Shaping an antibody against the sulfur carrier protein ThiS

Our target is the bacterial sulfur carrier protein ThiS: MEIRLNGKVREVADGTTVRRLLDELGLHPLRVAVQRNLDIIKRDRYEAVVLQPGDTIEILTFMAGG

Our starting binder is an antibody Fv, with a heavy and a light chain: VH: QVQLVESGGGVVQPGRSLRLSCASSGFTYDNYVMHWVRQPPGKGLEWVAFIYYVADEKYYSDSVKGRFTISRDNSKNTVYLQMNSLRAEDTALYYCARHDLTKDPDIDNVYWGQGTLVTVSS VL: EIVLTQSPSSLSASVQDRVTITCRASQVIKKWLAWFQQKPGKAPKLLIYAANKLQSGVPSRFRGSGSGTDFTLTISSLQPEDFATYYCQQLYSEVYTFGGGTKVDIK

Structure prediction before any mutation:
Amino acid sequence: MEIRLNGKVREVADGTTVRRLLDELGLHPLRVAVQRNLDIIKRDRYEAVVLQPGDTIEILTFMAGG
Amino acid sequence: QVQLVESGGGVVQPGRSLRLSCASSGFTYDNYVMHWVRQPPGKGLEWVAFIYYVADEKYYSDSVKGRFTISRDNSKNTVYLQMNSLRAEDTALYYCARHDLTKDPDIDNVYWGQGTLVTVSS
Amino acid sequence: EIVLTQSPSSLSASVQDRVTITCRASQVIKKWLAWFQQKPGKAPKLLIYAANKLQSGVPSRFRGSGSGTDFTLTISSLQPEDFATYYCQQLYSEVYTFGGGTKVDIK
């Protein structure tokens, strides 16, 4: 199925969760902010939110410590 | 030009409270995280607290949990550290550090303040 | 909390020496390790993030390596401005921790 991720079209497997998408991207689930269709997805929901065809996903991240 | 400025440090007796501030200027967006990091004189760095740009997500080191509270006021571009029940071992230079969140994981903008000194002594 | 053990705690070296500093985590932290440099009276400066990625503006003589629990910072040819204290930091867990630091002094 097809989603829009950070403004670019991306193919993902049916049933992909937000958490699985983060894992596929190599991103840390504690070091991101995720919006799905303009709604902020809370971190404790990453395993439960299943992506749908045509979803618009915005992911912001940081990689360094402080 | 972006800048972080810590303030609110001073000399206090054990058991008292202080509030530290970290004021941001020159930044143009709110998608960031803020840390407090402390360094006792002549010693190493110790991470203290973290606040995500969503104010309900906060984390604390075990050494300060229950005594310190991190918070933010977006209208003032300021992050706070409320330090209660201060102990001698809380004596340190307190830095704030900021990370901007980006869409490119290979870009990480990190900014540090100059630090504010907290001395807890009898 | 995750404990980071740095080795050595201090070392003396000459300009142009190769310097190696290690950081061992008490549990697997994958790639989520950063290295910082700190000079007296200054805020820490990020050198390396994600175990092996060089921060913008940091000289290429600095190299990070490792994953999992064992990590290394290498300075391939020590320069006068590299005499400082170096810290590793993990950002794998909700609670960040620093290593104890490694002081690099002129021999």
């Amino acid at each position: 199925m097809e989603i829009r991720l950070n403004g670019k079209v991306r193919e993902v497997a049916d049933g992909t969760t937000v958490r699985r998408l983060l894992d596929e991207l190599g991103l840390h689930p504690l070091r991101v902010a995720v919006q799905r269709n303009l709604d902020i997805i809370k971190r404790d929901r990453y395993e439960a939110v299943v992506l749908q065809p045509g979803d618009t996903i915005e992911i912001l991240t940081f990689m360094a410590g402080g | 030009q972006v800048q972080l400025v810590e303030s609110g440090g001073g000399v206090v007796q054990p058991g008292r409270s202080l509030r530290l501030s970290c004021a941001s200027s020159g930044f143009t967006y709110d998608n960031y995280v803020m840390h407090w990091v402390r360094q006792p004189p002549g010693k190493g760095l110790e991470w203290v607290a973290f606040i995500y740009y969503v104010a309900d997500e906060k984390y604390y080191s075990d050494s300060v949990k229950g005594r310190f509270t991190i918070s933010r006021d977006n209208s003032k571009n300021t992050v706070y550290l409320q330090m209660n029940s201060l102990r001698a071992e809380d004596t340190a230079l307190y830095y704030c550090a900021r990370h901007d969140l980006t869409k490119d994981p290979d870009i990480d903008n990190v900014y540090w303040g100059q630090g504010t000194l907290v001395t807890v002594s009898s | 909390e995750i404990v980071l053990t740095q080795s050595p705690s201090s070392l003396s070296a000459s300009v142009q020496d190769r310097v190696t500093i290690t950081c061992r985590a008490s549990q697997v932290i994958k790639k989520w390790l950063a290295w910082f440099q700190q000079k007296p009276g200054k805020a820490p400066k990020l050198l390396i993030y994600a175990a092996n990625k060089l921060q913008s503006g940091v000289p290429s003589r600095f190299r990070g390596s490792g994953s999992g629990t064992d990590f290394t910072l290498t300075i391939s040819s020590l320069q006068p401005e590299d005499f400082a204290t170096y810290y590793c930091q993990q950002l794998y867990s909700e609670v960040y921790t620093f290593g104890g630091g490694t002081k690099v002094d002129i021999k």

The site spans the target's stretch from His28 to Ala33, the nearby Arg43, and the strand from Glu58 to Phe62, which runs into a tail ending in Gly65 and Gly66. Residues are numbered sequentially along each chain, not by an antibody scheme. Every structure and outcome here is computed, not measured.

We begin with phenylalanine in place of light Leu91, which lies against target Ala64 and Gly65 and makes a backbone hydrogen bond to Arg31. The ranking hardly moves, so leucine stays. The antibody adopts a different pose, with the new residue touching and hydrogen bonding to target His28.

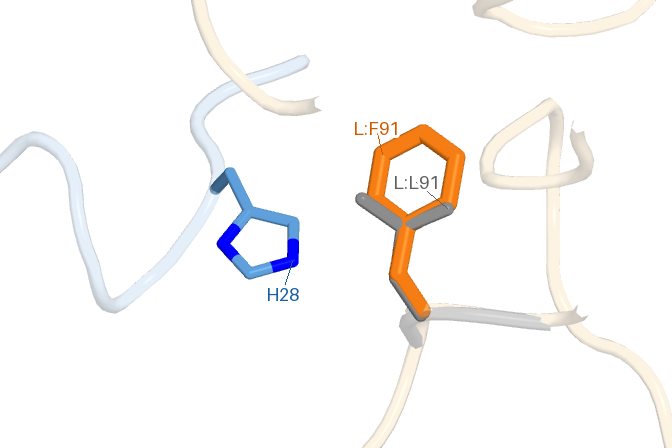
Phenylalanine in place of light Leu91 near target His28, with the old binder laid onto the new pose, the old side chain gray, the new one orange and target residues blue. Throughout, dashed lines are the polar contacts of just the one model drawn; the description keeps to bonds found in a majority of the models.

Now take threonine in place of heavy Lys103, which rests on target Asn6 and Leu60 and forms a salt bridge with Glu58. This mutant ranks far lower, and its placement on the target is uncertain. Threonine is short and uncharged, so it probably cannot replace either the lysine's reach or its charge pairing.

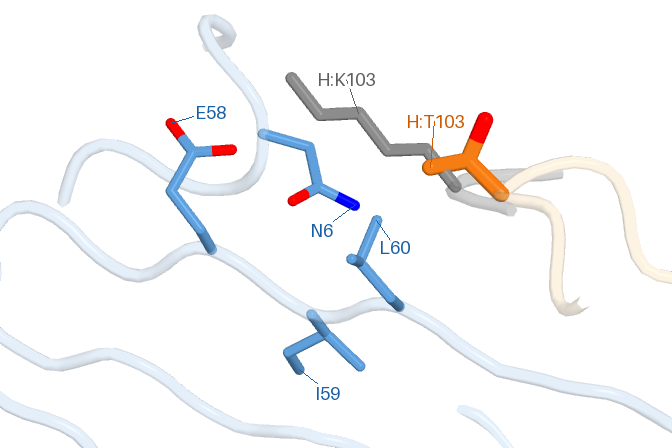
Threonine in place of heavy Lys103, overlaid near target Asn6, Glu58 and Leu60.

Next comes phenylalanine in place of heavy Leu101, which nestles against target Leu60, Thr61 and Phe62. The modelled interface deteriorates, and no reliable pose emerges. Both residues are hydrophobic, so the trouble may be fitting a larger, rigid ring against this strand.

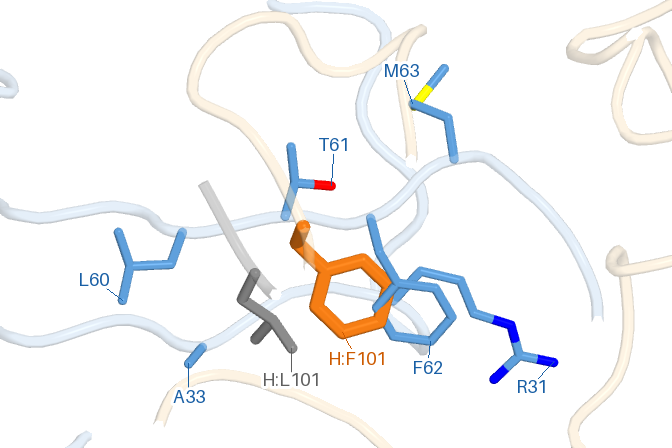
Phenylalanine in place of heavy Leu101, overlaid near target Leu60, Thr61 and Phe62.

Consider asparagine in place of heavy His99, which touches target Phe62 and the tail from Ala64 to Gly66, and hydrogen bonds to the Gly65 backbone. The mutant ranks far higher and becomes the best design so far. Asparagine keeps the Phe62 contact and bonds to the backbones of both Ala64 and Gly65, while heavy Ala97 now meets Gly66. This tail offers mostly backbone, which a compact amide seems well suited to hold.

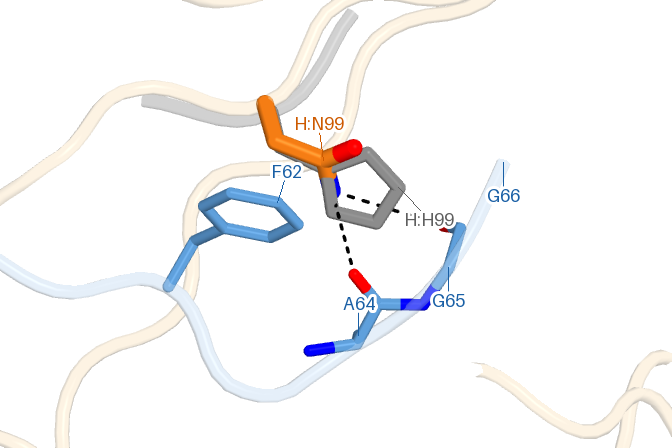
Asparagine in place of heavy His99, beside target Phe62 and Ala64 to Gly66.

On that design we combine isoleucine in place of heavy Asn99, tyrosine in place of heavy Lys103, and asparagine in place of light Glu94. The old residues respectively hold the target's tail, pair with its Glu58 and touch its Leu30. The result ranks far lower, with no dependable pose. Losing the tail hydrogen bonds and the salt bridge could both matter, but we cannot divide the blame.

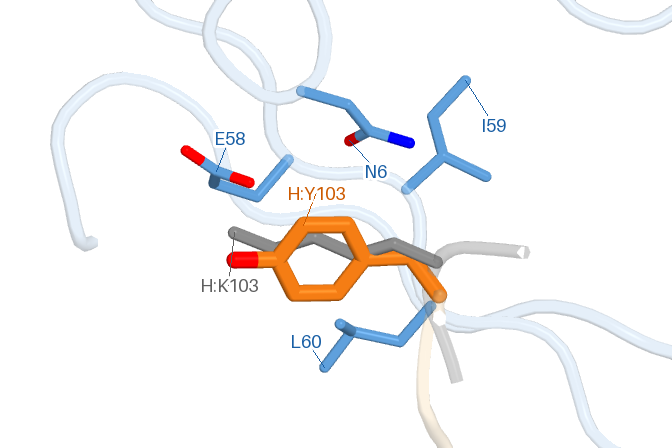
Tyrosine in place of heavy Lys103, near target Asn6, Glu58 and Leu60.

We turn to phenylalanine in place of light Tyr96, which hydrogen bonds to target Arg31 and lies against it and Gly65. Here the modelled interface improves, and we carry the substitution forward. The hydrogen bond is gone, but the ring keeps both neighbours and adds target Phe62. Nonpolar packing appears to be worth more here than the hydroxyl.

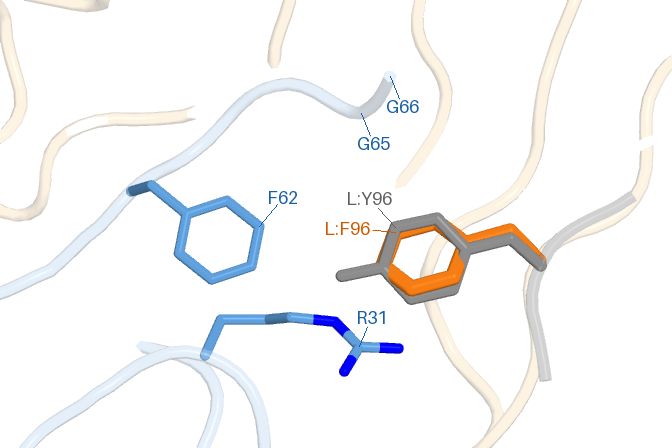
Phenylalanine in place of light Tyr96, among target Arg31, Phe62 and Gly65.

What about methionine in place of light Leu91, which now touches target Arg31 and Ala64 and still bonds to Arg31 through its backbone? The ranking is essentially unchanged, and we keep leucine. Methionine adds contact with target Phe62 and Met63 and a backbone bond to His28, so more contacts need not mean a better design.

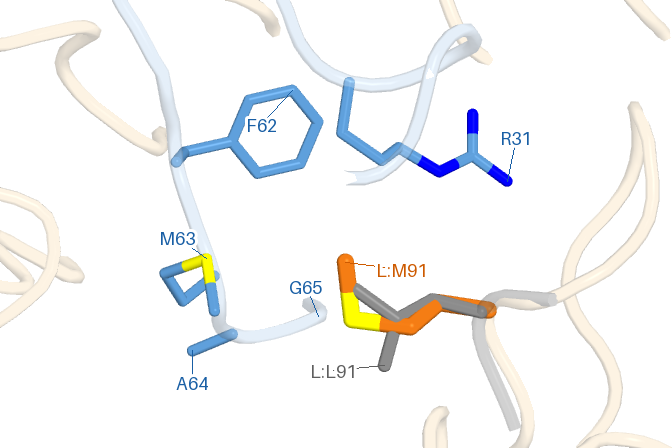
Methionine in place of light Leu91, near target Arg31, Phe62, Met63 and Ala64.

In the heavy chain, we try phenylalanine in place of both Asn31 and Tyr52, and leucine in place of Thr102. Asn31 touches target Leu60. Tyr52 currently touches target Arg43 and bonds to the Leu30 backbone, while Thr102 pairs backbone to backbone with target Thr61. This mutant ranks higher and is now the best design so far. Heavy Phe31 still meets Leu60, Phe52 settles against target Arg31, and Leu102 preserves the backbone pairing. Added hydrophobic character may help, though no single substitution can take the credit.

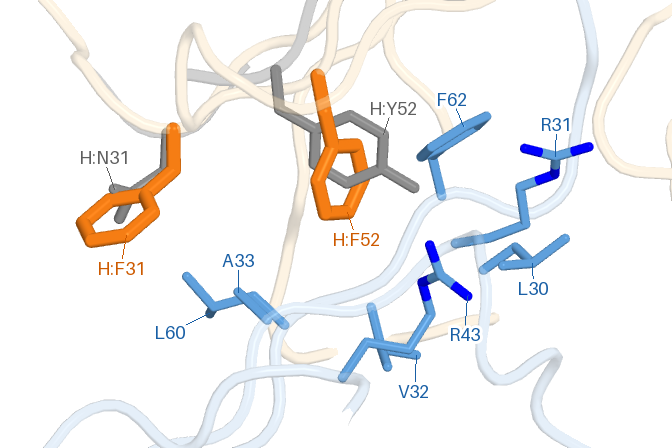
Phenylalanine in place of heavy Tyr52 and Asn31, with target Leu30, Arg31, Arg43 and Leu60.

Staying in the heavy chain, we put histidine in place of Tyr29, methionine in place of Phe52, and glutamate in place of Asp100. Phe52 leans on target Arg31, while Tyr29 only grazes target Leu60, and Asp100 grazes Thr61 and Phe62. The modelled interface deteriorates. Histidine finds no lasting contact, glutamate remains peripheral, and methionine merely brushes the target. Losing the ring against Arg31 is one plausible cause, although contacts shift elsewhere too.

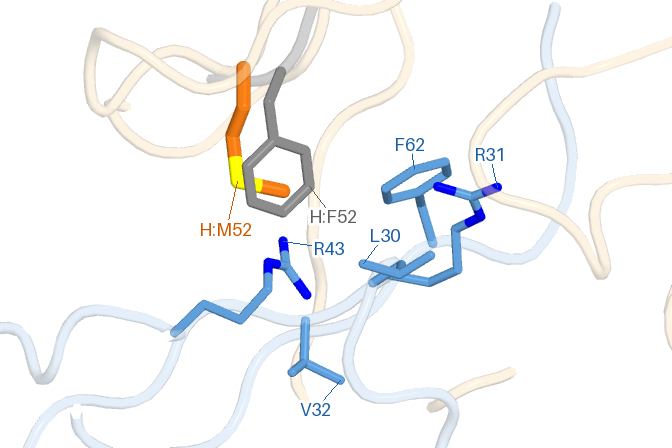
Methionine in place of heavy Phe52, near target Leu30, Arg31, Val32 and Arg43.

Now we have asparagine in place of heavy Tyr59, which just skims target Arg43. This one ranks far lower. Asparagine has no stable contact with the target, heavy Phe50 loses target Phe62, and the light chain loses target Gly26 and Leu27. The tyrosine's own contact does not explain so large a drop; perhaps it supports neighbouring residues.

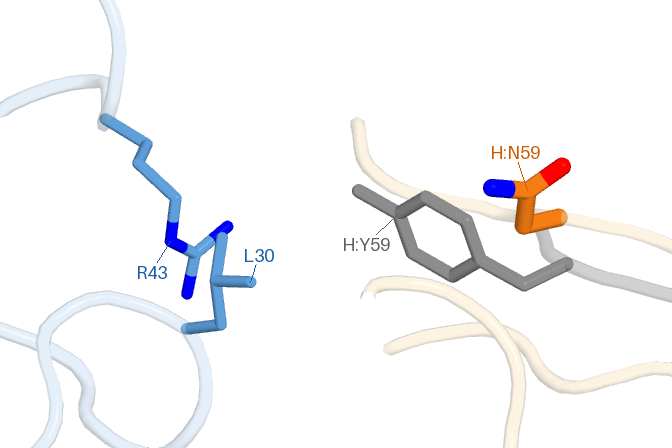
Asparagine in place of heavy Tyr59, near target Leu30 and Arg43.

Next we put lysine in place of heavy Phe50, and leucine in place of both heavy Phe52 and Tyr53. These rings lie against target Phe62, Arg31 and Ala33, respectively. The modelled interface deteriorates sharply. The lysine sits near the likewise positive Arg31, and neither leucine packs firmly. Repulsion and lost packing may both contribute.

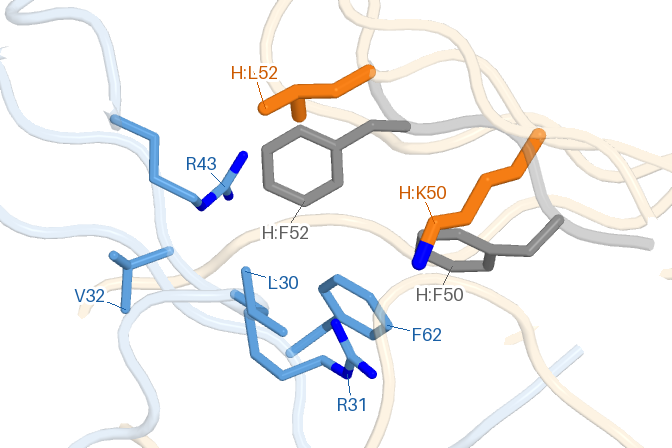
Leucine in place of heavy Phe52 and lysine in place of heavy Phe50, near target Arg31, Val32, Arg43 and Phe62.

Another heavy-chain mutant has phenylalanine in place of Tyr53, histidine in place of Asp100, and threonine in place of Asp108. Tyr53 touches target Ala33, Asp100 grazes target Thr61 and Phe62, and Asp108 bonds to the backbone of target Met63 and Ala64. The ranking holds level, and none is kept. The Ala33 contact and those hydrogen bonds disappear, while histidine stays peripheral. New contacts to target Gly65 from both chains may compensate.

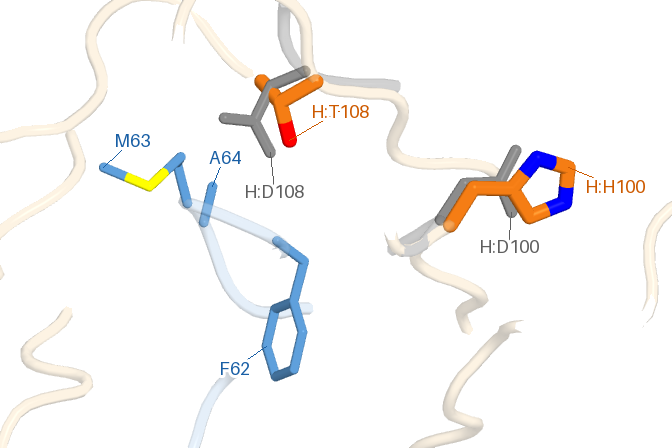
Threonine in place of heavy Asp108 and histidine in place of heavy Asp100, near target Phe62, Met63 and Ala64.

Then there is serine in place of light Tyr92, whose backbone bonds to target His28. The mutant ranks about the same, so tyrosine stays. Serine makes the same bond, which suggests that the ring contributes little.

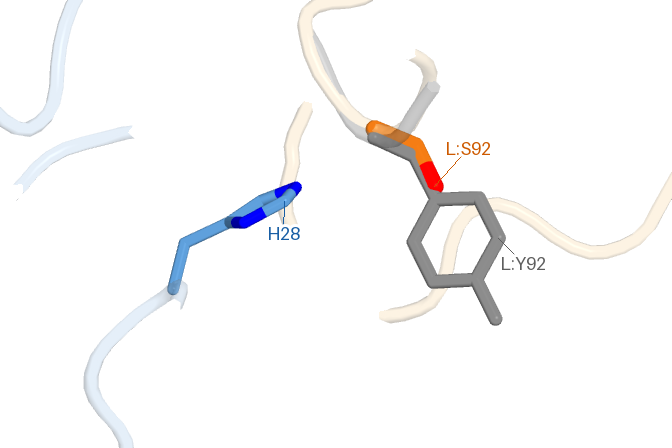
Serine in place of light Tyr92, beside target His28.

We return to the tail with glycine in place of heavy Asn99, which touches target Phe62 and bonds to the Ala64 and Gly65 backbone. The design ranks lower. Glycine makes no persistent contact, and although other residues meet the tail, they apparently cannot replace the amide's hydrogen bonds.

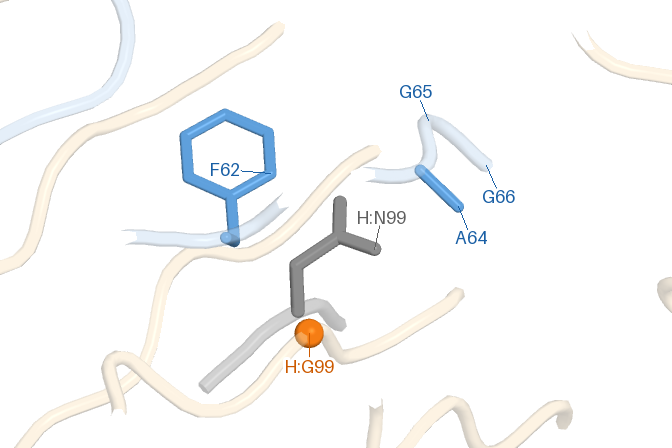
Glycine in place of heavy Asn99, near target Phe62, Ala64 and Gly65.

Consider also glycine in place of light Leu91, which touches target Ala64 and now bonds through its backbone to His28 and Arg31. The modelled interface deteriorates greatly. Only the Arg31 bond survives, and heavy Ala97 loses target Gly66. Since phenylalanine and methionine were tolerated, this position probably needs bulk to fill space or steady the loop.

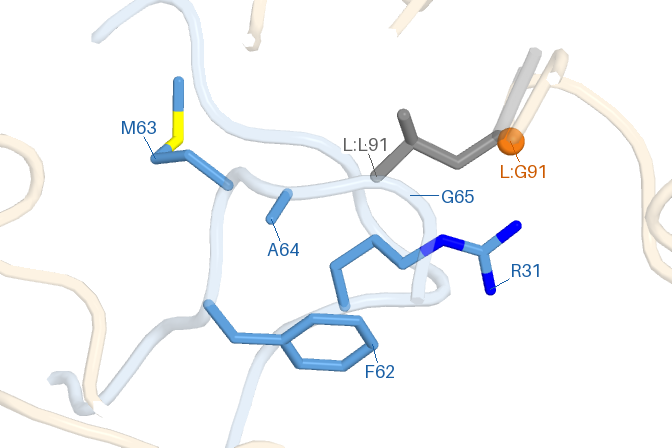
Glycine in place of light Leu91, near target Arg31, Met63 and Ala64.

The best design overall carries heavy Phe31, Phe52, Asn99 and Leu102, with light Phe96. It ranks far higher than the start, with a confidently predicted interface.

Here is its sequence: VH: QVQLVESGGGVVQPGRSLRLSCASSGFTYDFYVMHWVRQPPGKGLEWVAFIFYVADEKYYSDSVKGRFTISRDNSKNTVYLQMNSLRAEDTALYYCARNDLLKDPDIDNVYWGQGTLVTVSS VL: EIVLTQSPSSLSASVQDRVTITCRASQVIKKWLAWFQQKPGKAPKLLIYAANKLQSGVPSRFRGSGSGTDFTLTISSLQPEDFATYYCQQLYSEVFTFGGGTKVDIK

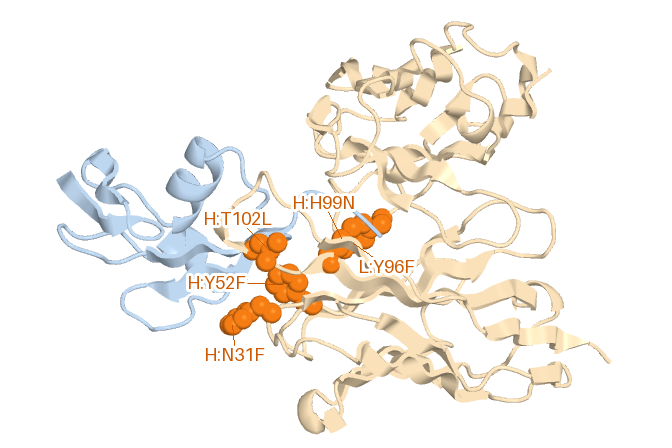
The final complex, with the target pale blue, the binder pale orange and the side chains that differ from the start as orange spheres.

So what does this target want? The predictions favor a compact amide at heavy 99 to hydrogen bond with the backbone of its tail. Along its strand, they favor leucine at heavy 101 and a lysine at heavy 103 that reaches target Glu58. Around target Arg31 and Phe62, they favor phenylalanine at light 96 and a sizeable hydrophobic residue at light 91, with less direct support for rings at heavy 50 and 52. Heavy 102 and light 92 bond through their backbones and appear more permissive.

They argue against glycine at heavy 99 or light 91, phenylalanine at heavy 101 and, tentatively, positive charge beside target Arg31. They also favor keeping heavy Tyr59, even though it scarcely meets the target.